Client: The target is holo-ACP synthase from Micrococcales: MILRNGVDIVDLTDLQRRMDRSQNDLLAAFLTKAEQDYVNGRVDRAGTRWAAKEATMKSLGLGLDVIGPHDVEVVDNGGAPGLILHGGAIRRARELNLTIWTLSLSHTPQFAIASVVAFGESHA

The starting minibinder is: SERERRIKELADELWATVFDILDNDVPEEIILAVLETLRQAYIKTGSGMFALGYFLLKYIYKKKQ

Computed backbone of the complex, before any changes:
């Protein structure tokens, strides 16, 4: 059995300052269009999405030149967050035989946190 | 801790550089060097602020092409 995990925490005050300075460019740089619509400029939602993307990228162990934040998409299923992997992320997950993905998100006014656990069976 | 403070100071410095690139017409060679610096800082520290800066700068660079 292969097991991978990732955890990330985001300072929302710091993120808000960088969002204000970069206007829409920062959000477009790491969010898909669907995620941008959901986030709707809210720093708490942007922070949980970035935390989830980074936690997932950490769990896959790839460099920034190989995997991008649009390869990890957070979806809102009526308040139960989920992950959709694309491009380099889904290819790496297949290489590692990671077939089950769990995501937990939380935030306070100051911080957003994401936890990702992924696992699967070894090939026979 | 002292390590966390130094990482934050480095992140603030590199982000200031990213914003300078956003505000100015900067040669491609400089942009590529800053991208590599951000990538290496992420590898060495594990701090997501370097990864976030990397993706912002990459996005800006692609828009200018």
């Amino acid at each position: 059995m292969i097991l991978r995990n990732g955890v990330d925490i985001v300072d929302l005050t710091d993120l808000q300052r960088r969002m204000d300075r970069s206007q829409n460019d920062l959000l477009a740089a790491f969010l898909t269009k669907a995620e941008q619509d959901y986030v709707n400029g809210r720093v708490d939602r942007a922070g949980t999405r970035w935390a989830a993307k980074e936690a997932t990228m950490k769990s896959l162990g790839l460099g920034l030149d190989v995997i991008g934040p649009h390869d990890v998409e957070v979806v809102d299923n009526g308040g139960a967050p989920g992950l959709i992997l694309h491009g380099g992320a889904i290819r790496r997950a297949r290489e590692l035989n990671l077939t089950i993905w769990t995501l937990s998100l939380s935030h306070t006014p100051q911080f957003a946190i994401a936890s990702v656990v992924a696992f699967g069976e070894s090939h026979a | 801790s002292e390590r966390e403070r130094r990482i934050k100071e480095l992140a603030d410095e590199l982000w200031a550089t990213v914003f300078d690139i956003l505000d100015n017409d900067v040669p491609e060679e400089i942009i590529l060097a800053v991208l590599e610096t951000l990538r290496q800082a992420y590898i060495k520290t594990g701090s997501g602020m370097f990864a976030l800066g990397y993706f912002l700068l990459k996005y800006i660079y692609k828009k200018k092409q």

Consultant: Every structure and binding outcome here is a prediction from modelling, not a measurement.

Client: The first trial changes binder Phe19 to Tyr, Tyr42 to Val and Leu56 to Phe. Phe19 touches target Arg18 and Arg21, Tyr42 touches Leu64, and Leu56 touches Asp25 and Leu26. Do the predictions prefer this variant?

Consultant: No; neither is predicted to bind better, so the start remains the baseline. Phe56 additionally reaches target Ser22 and Ala29, but Tyr19 loses Arg18 and a few contacts elsewhere disappear. Gains and losses may cancel.

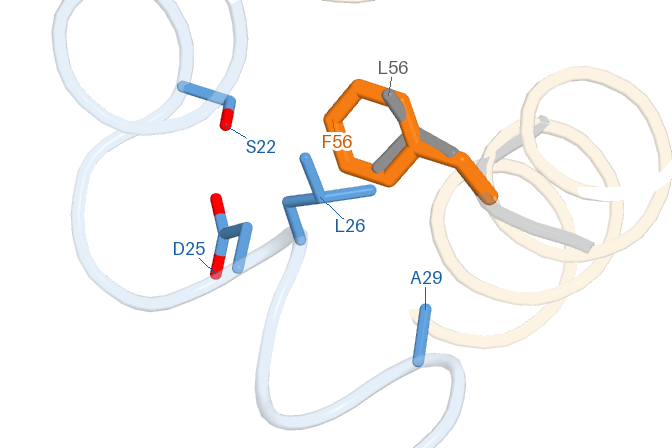
Leu56 to Phe beside target Ser22, Asp25, Leu26 and Ala29, with the old side chain gray, the new one orange and the target's residues blue. Each close-up shows one of several predicted models, with close polar atoms joined by dashes; only those that persist from model to model count as bonds in the text.

Client: Next, Phe55 to Asp, Leu56 to Asn and Lys63 to His. Phe55 nestles against target Trp50, Met57, Leu64, Gly68 and Pro69, Leu56 meets Asp25 and Leu26, and Lys63 pairs with Asp25. Before I order it, does predicted binding suffer?

Consultant: Yes, severely, and no reliable complex emerges. Putting charged and polar groups against a largely hydrophobic surface is probably costly.

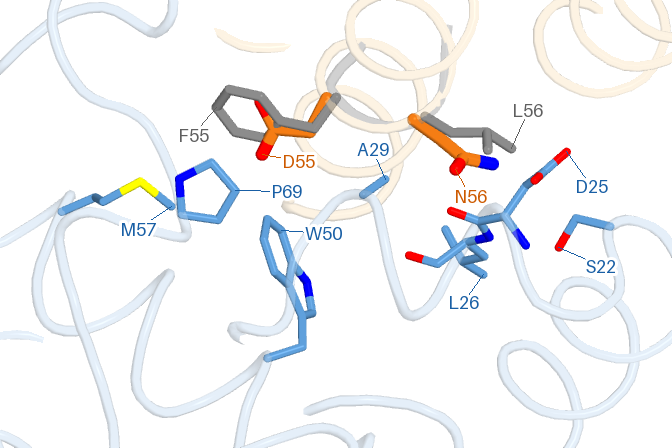
Phe55 to Asp and Leu56 to Asn, overlaid on the baseline pose near target Leu26, Trp50, Met57 and Pro69.

Client: Consider Asp12 to Glu, Phe19 to Val and Tyr59 to Arg. Asp12 forms salt bridges with target Arg17 and Arg18, Phe19 contacts Arg18 and Arg21, and Tyr59 covers Asp25, Ala28 and Ala29. Is the predicted effect on affinity positive, negative or null?

Consultant: Strongly negative. Glu12 keeps both bridges but approaches the target's like-charged Asp14. Val19 only grazes Arg21, Arg59 loses Asp25, and binder Asp23 no longer pairs with Arg21. These losses may add up.

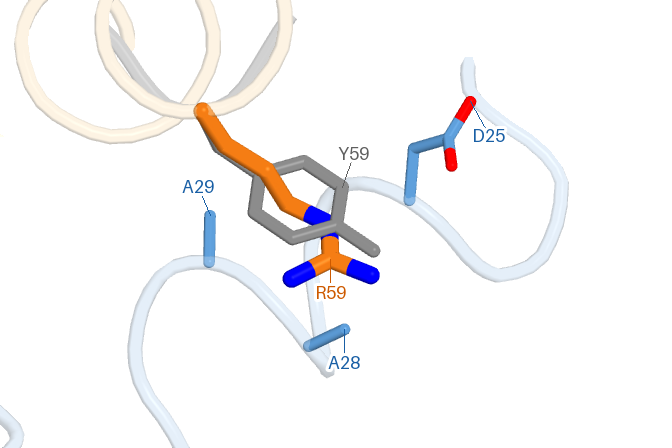
Tyr59 to Arg beside target Asp25, Ala28 and Ala29.

Client: Tyr42 and Tyr54 both rest on target Leu64, and Tyr59 on Asp25, Ala28 and Ala29. With Tyr42 to Ala, Tyr54 to Trp and Tyr59 to His, do we lose predicted affinity?

Consultant: Yes, it falls. Trp54 and His59 keep their partners, but Ala42 hardly reaches Leu64, and binder Arg39 leaves target Asp65. Thinner coverage of that target loop is a plausible cause.

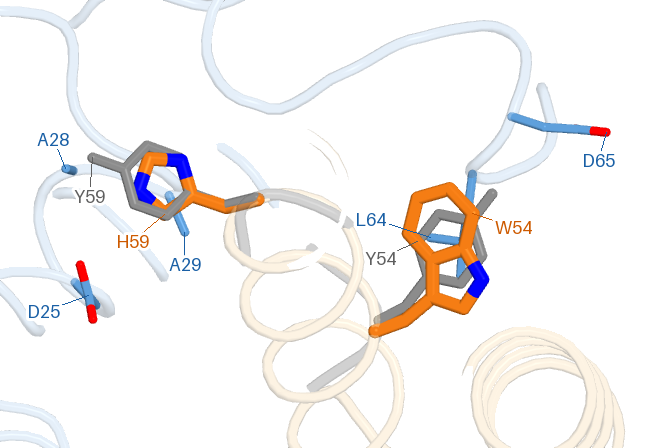
Tyr59 to His and Tyr54 to Trp with target Asp25, Ala28, Ala29, Leu64 and Asp65.

Client: Now Trp15 to Phe, Phe55 to Pro and Leu56 to Tyr. Trp15 lies against target Arg18 and Leu26, Phe55 against the Trp50 patch, and Leu56 against Asp25 and Leu26. Is the modelled binder less effective?

Consultant: Yes, far less, with no dependable placement. Proline is my main suspect, since it lacks the backbone hydrogen a helix needs and removes a well-connected ring.

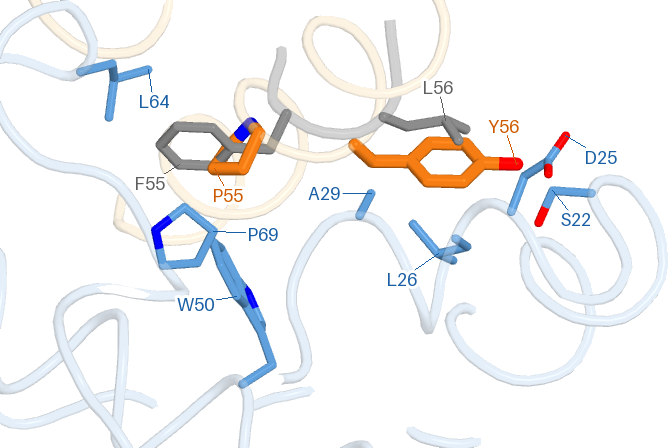
Phe55 to Pro and Leu56 to Tyr, overlaid on the baseline pose near target Leu26, Trp50, Leu64 and Pro69.

Client: Take Gly48 to Ala, Leu56 to Val and Tyr59 to Phe. Gly48's backbone hydrogen-bonds to target Glu54, Leu56 touches Asp25 and Leu26, and Tyr59 spans Asp25, Ala28 and Ala29. Would this be favored over the baseline?

Consultant: No, the baseline is predicted to bind far better, and the variant's position is uncertain. A methyl at 48 might crowd a close approach, and valine is less suited to helices than leucine, but neither effect is isolated.

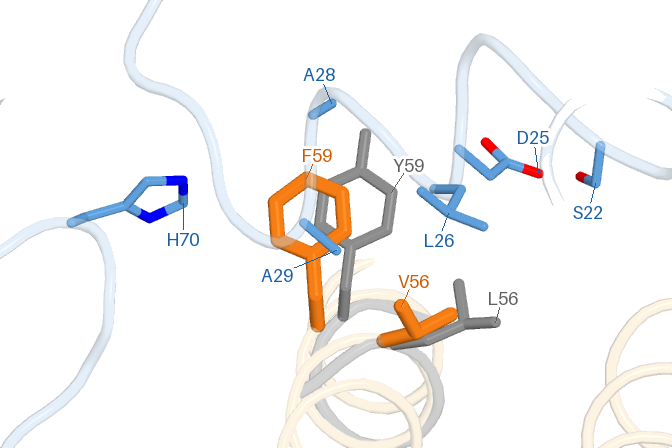
Tyr59 to Phe and Leu56 to Val near target Asp25, Leu26, Ala28 and Ala29.

Client: What about Trp15 to Ile, Ala51 to Val and Leu56 to Met? Trp15 meets target Arg18 and Leu26, Ala51 meets Trp50 and Leu64, and Leu56 meets Asp25 and Leu26. Should I expect harm to binding?

Consultant: Yes, predicted binding suffers greatly, and no trustworthy arrangement appears. All three stay hydrophobic, so shape may matter: valine could be too bulky at 51, and isoleucine too small at 15.

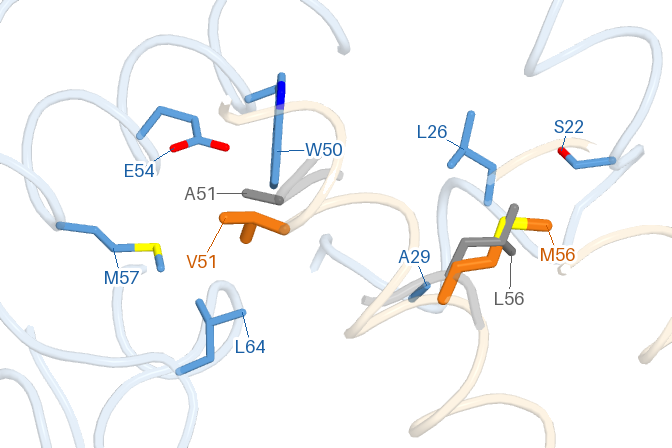
Ala51 to Val and Leu56 to Met near target Leu26, Trp50 and Leu64.

Client: Binder Asp23 forms a salt bridge with target Arg21, and Lys63 with Asp25. Which way do Asp23 to Ser and Lys63 to Gln move predicted affinity?

Consultant: The effect is null, and the baseline stays. Neither new residue holds a lasting contact, though binder Ile60 now meets target Asp25. The bridges probably add little, as is common where water competes for charges.

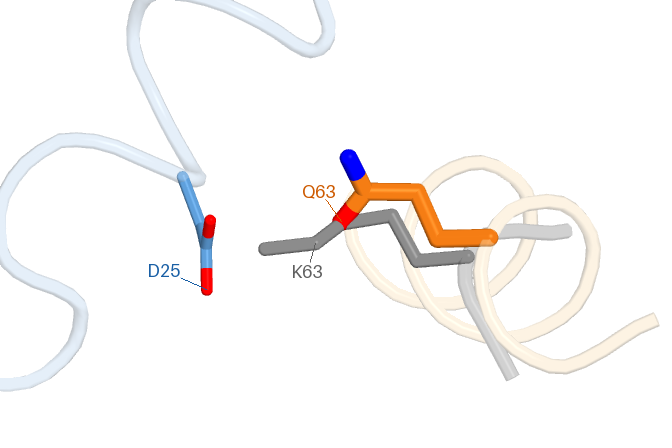
Lys63 to Gln beside target Asp25.

Client: Next come Leu22 to Arg, Leu56 to Tyr and Tyr59 to His. Leu22 only brushes target Arg21, Ser22 and Asp25. Leu56 contacts Asp25 and Leu26, and Tyr59 contacts Asp25, Ala28 and Ala29. Does predicted affinity fall?

Consultant: No, we gain affinity in the prediction, and this becomes the baseline. Arg22 hydrogen-bonds to the backbone of target Arg21, despite their like charges. Tyr56 spreads over Ser22, Leu26 and Ala29, while His59 hydrogen-bonds to Asp25 and keeps both alanines. Binder Phe19 trades Arg18 for Ser22. Broader coverage and new hydrogen bonds plausibly help, though the credit belongs to the set. Tyr56 and His59 each appeared earlier in a losing combination.

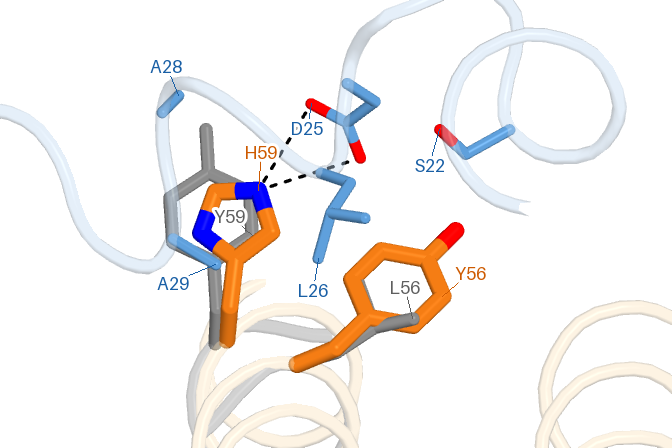
Leu56 to Tyr and Tyr59 to His with target Ser22, Asp25, Leu26, Ala28 and Ala29.

Client: From that baseline, try the binder's own Asp25 to Pro, with Tyr56 to Glu. The first is a loop residue without a lasting target contact; the second covers target Ser22, Leu26 and Ala29. Is the result expected to be less effective?

Consultant: Yes, much less, and the model cannot place it convincingly. Glutamate would bring negative charge to hydrophobic residues near target Asp25, and proline may also distort the binder's loop.

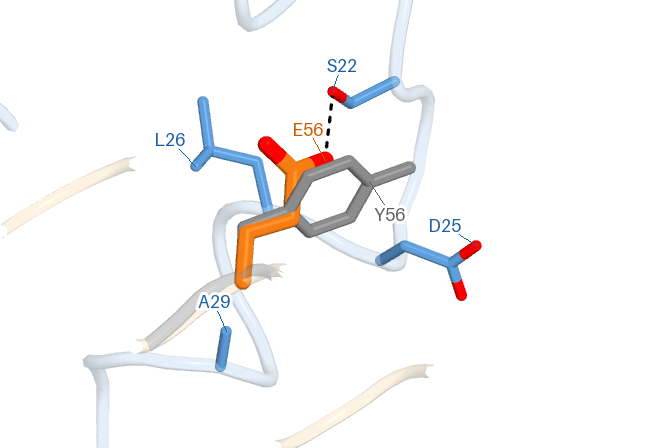
Tyr56 to Glu near target Ser22, Asp25, Leu26 and Ala29.

Client: Then Ile30 to Thr and Tyr61 to Leu, in the binder's second and third helices. Neither original residue consistently touches the target. Do the predictions prefer the variant?

Consultant: Yes, it is predicted to bind better and becomes the baseline. Neither replacement holds a target contact either, so contacts don't explain the gain. An effect on the binder's own fold is possible.

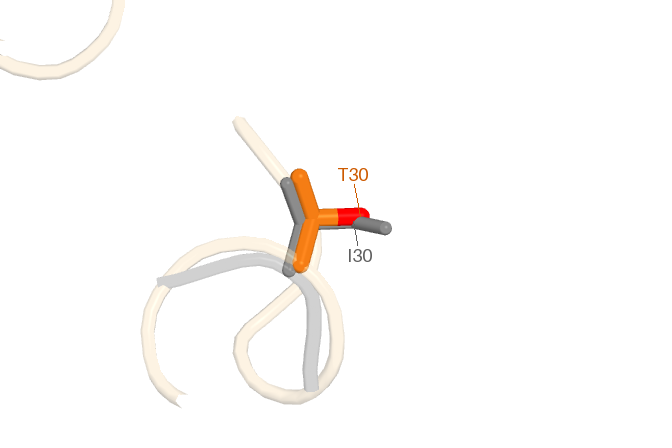
Ile30 to Thr, with no target residue close enough to draw.

Client: Now Lys8 to Glu, Tyr42 to Phe and His59 to Asn. In this baseline, Lys8 pairs with target Asp14 near Arg17. Tyr42 hydrogen-bonds to Glu54 and touches Leu64, while His59 bonds to Asp25 and covers Ala28 and Ala29. Would predicted binding be hurt?

Consultant: Yes, it suffers. Glu8 has no regular partner, Phe42 keeps only Leu64, and Asn59 only Ala29. Losing a salt bridge and both hydrogen bonds probably contributes; phenylalanine lacks the hydroxyl to offer Glu54.

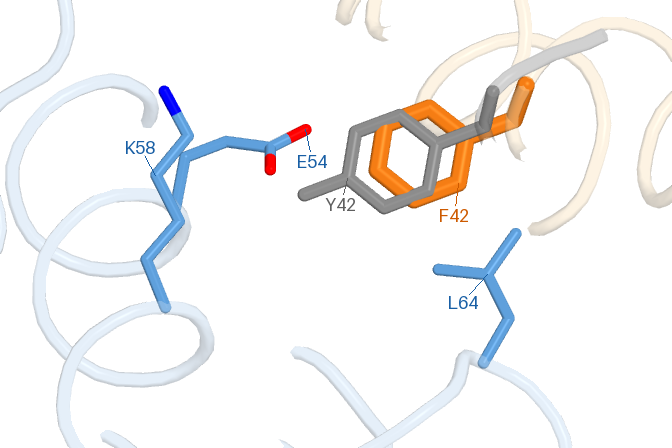
Tyr42 to Phe beside target Glu54, Lys58 and Leu64.

Client: Consider Arg39 to Met, Leu52 to Tyr and Tyr56 to His. Arg39 lies along target Leu64 and Asp65, Leu52 against Leu26, Phe30 and Trp50, and Tyr56 over Ser22, Leu26 and Ala29. Is the computed effect positive, negative or null?

Consultant: Negative, by a wide margin. Met39 keeps its partners, but Tyr52 exchanges Leu26 and Phe30 for target Leu15. His56 swaps Ala29 for Asp25, and His59 loses its hydrogen bond. Tyrosine may be too large at 52, unsettling its neighbors.

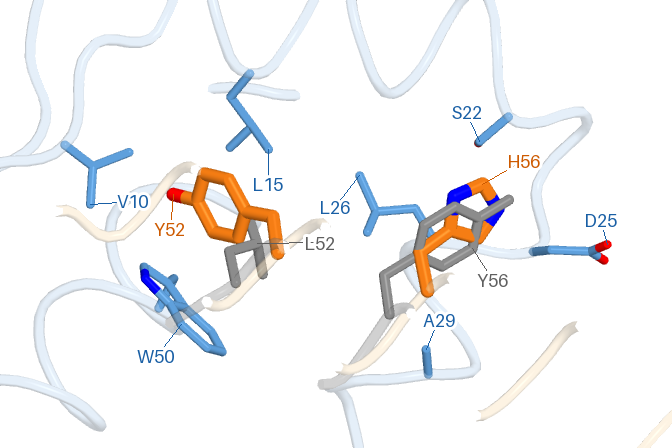
Leu52 to Tyr and Tyr56 to His near target Leu15, Asp25, Leu26, Ala29 and Trp50.

Client: Suppose we make Thr37 to Val, Tyr54 to Trp and Phe55 to Ile. Thr37 has no regular target partner, Tyr54 touches target Leu64, and Phe55 touches Trp50, Leu64, Gly68 and Pro69. Do we lose predicted affinity?

Consultant: No, it is kept, and the baseline stands. Val37 stays uninvolved and Trp54 retains Leu64. Ile55 gives up Gly68 but adds Ala29 and Phe30, while binder Arg39 loses Leu64 and Tyr56 loses Ala29. The patch seems to accept another sizeable hydrophobic side chain.

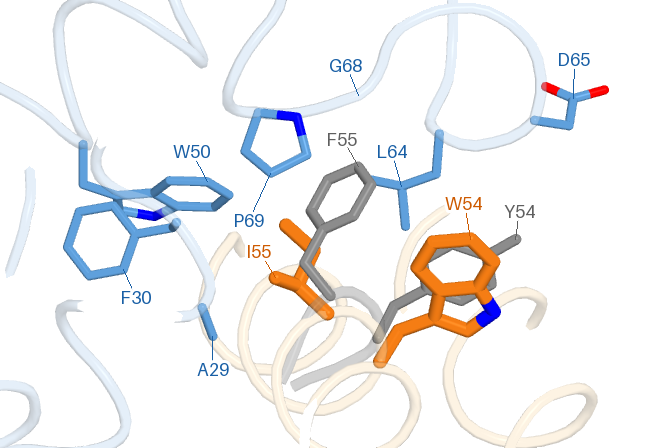
Phe55 to Ile and Tyr54 to Trp with target Ala29, Phe30, Trp50, Leu64 and Pro69.

Client: And just Tyr54 to Trp and Phe55 to Ile, replacing the same contacts around target Leu64 and Trp50? Is that less effective in the model?

Consultant: No, it is predicted to be about as effective, so the baseline holds. Contacts are much as in the previous trial, except that Ile55 misses Phe30. The comparison suggests Thr37 to Val matters little.

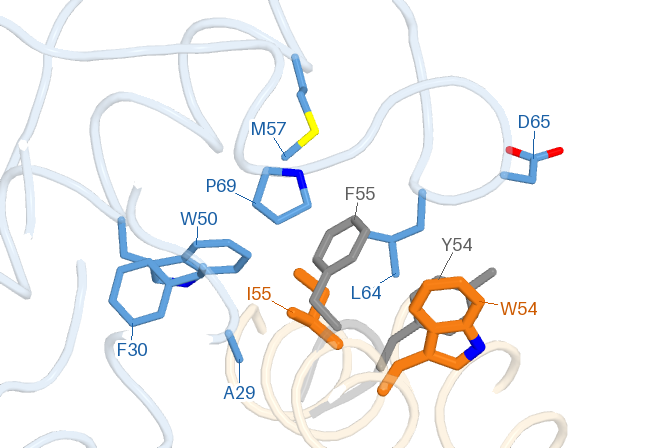
Phe55 to Ile and Tyr54 to Trp near target Ala29, Trp50, Met57, Leu64 and Pro69.

Client: Next, Asp12 to Asn, Ser47 to Leu and Tyr56 to His. Asp12 bridges target Arg17 and Arg18, Ser47 skims Glu54 from a loop, and Tyr56 covers Ser22, Leu26 and Ala29. Would this outrank the baseline?

Consultant: No, the baseline is predicted to bind far better, and the variant finds no credible fit. Asparagine removes the charge facing the arginines, leucine may crowd the loop, and histidine offers less hydrophobic surface. Any could contribute.

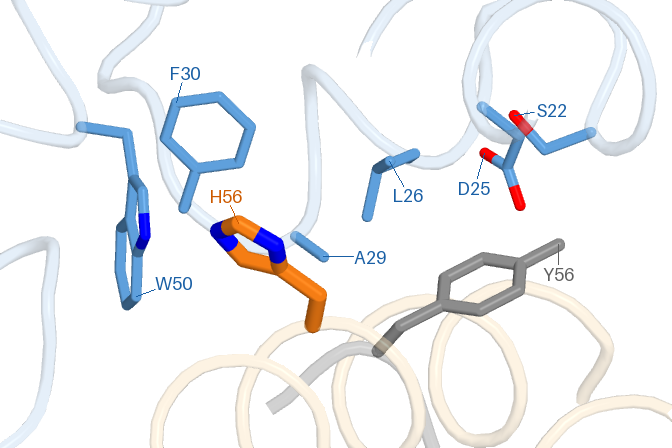
Tyr56 to His, overlaid on the baseline pose near target Ser22, Asp25, Leu26 and Ala29.

Client: Take Trp15 to Phe, Thr37 to Tyr and Tyr42 to Ala. Trp15 contacts target Arg18 and Leu26, Thr37 nothing consistently, and Tyr42 Glu54 and Leu64. Would I be ordering a weaker predicted binder?

Consultant: Yes, much weaker. Phe15 no longer reaches Leu26, Tyr37 adds no contact, and Ala42 loses Glu54 and scarcely meets Leu64. His59's hydrogen bond also goes. Shrinking two aromatics probably leaves gaps.

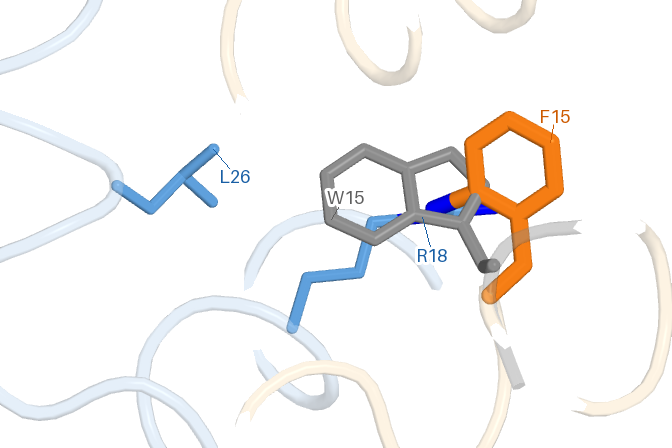
Trp15 to Phe beside target Arg18 and Leu26.

Client: Arg39 rests against target Leu64 and Asp65, and Tyr54 against Leu64. What is the predicted effect of Arg39 to Asn and Tyr54 to Gln?

Consultant: Strongly negative, with no well-defined complex. Both replacements are smaller and polar, and probably shield Leu64 poorly.

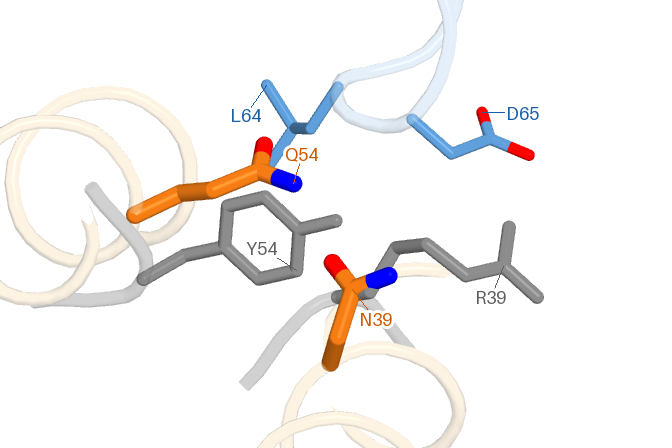
Arg39 to Asn and Tyr54 to Gln, overlaid on the baseline pose near target Leu64 and Asp65.

Client: Which design is best overall?

Consultant: The one carrying Leu22 to Arg, Leu56 to Tyr, Tyr59 to His, Ile30 to Thr and Tyr61 to Leu. It is predicted to bind far better than the start, with a confidently modelled interface: SERERRIKELADELWATVFDIRDNDVPEETILAVLETLRQAYIKTGSGMFALGYFYLKHILKKKQ

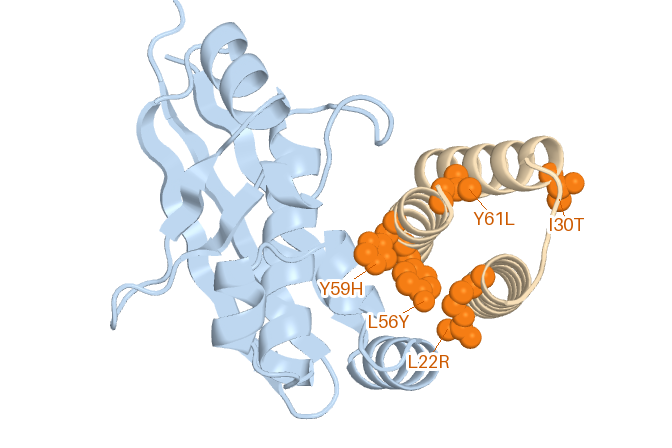
The whole final complex, with the target pale blue, the binder pale orange and side chains that differ from the start as orange spheres.

Client: So what does this target want from a binder?

Consultant: Most changes came in groups, so individual preferences are inferences. The predictions favor a hydrophobic center on the binder's third helix: small Ala51, Leu52, and Phe or Ile at 55, facing target Leu26, Phe30, Trp50 and Leu64. They favor large side chains around it, with Tyr56 and Trp15 on target Leu26, and Tyr42, an aromatic at 54 and long Arg39 around Leu64.

Among polar contacts, they favor binder Asp12 facing target Arg17 and Arg18, Lys8 near Asp14, and hydrogen bonds from Tyr42 to Glu54, His59 to Asp25 and Arg22 to Arg21's backbone. The salt bridges from binder Asp23 and Lys63 look dispensable.

The predictions argue against charge at binder positions 55 and 56, proline in that helix, extra bulk at 48, 51 or 52, and smaller side chains at 15 or polar, shorter ones around target Leu64.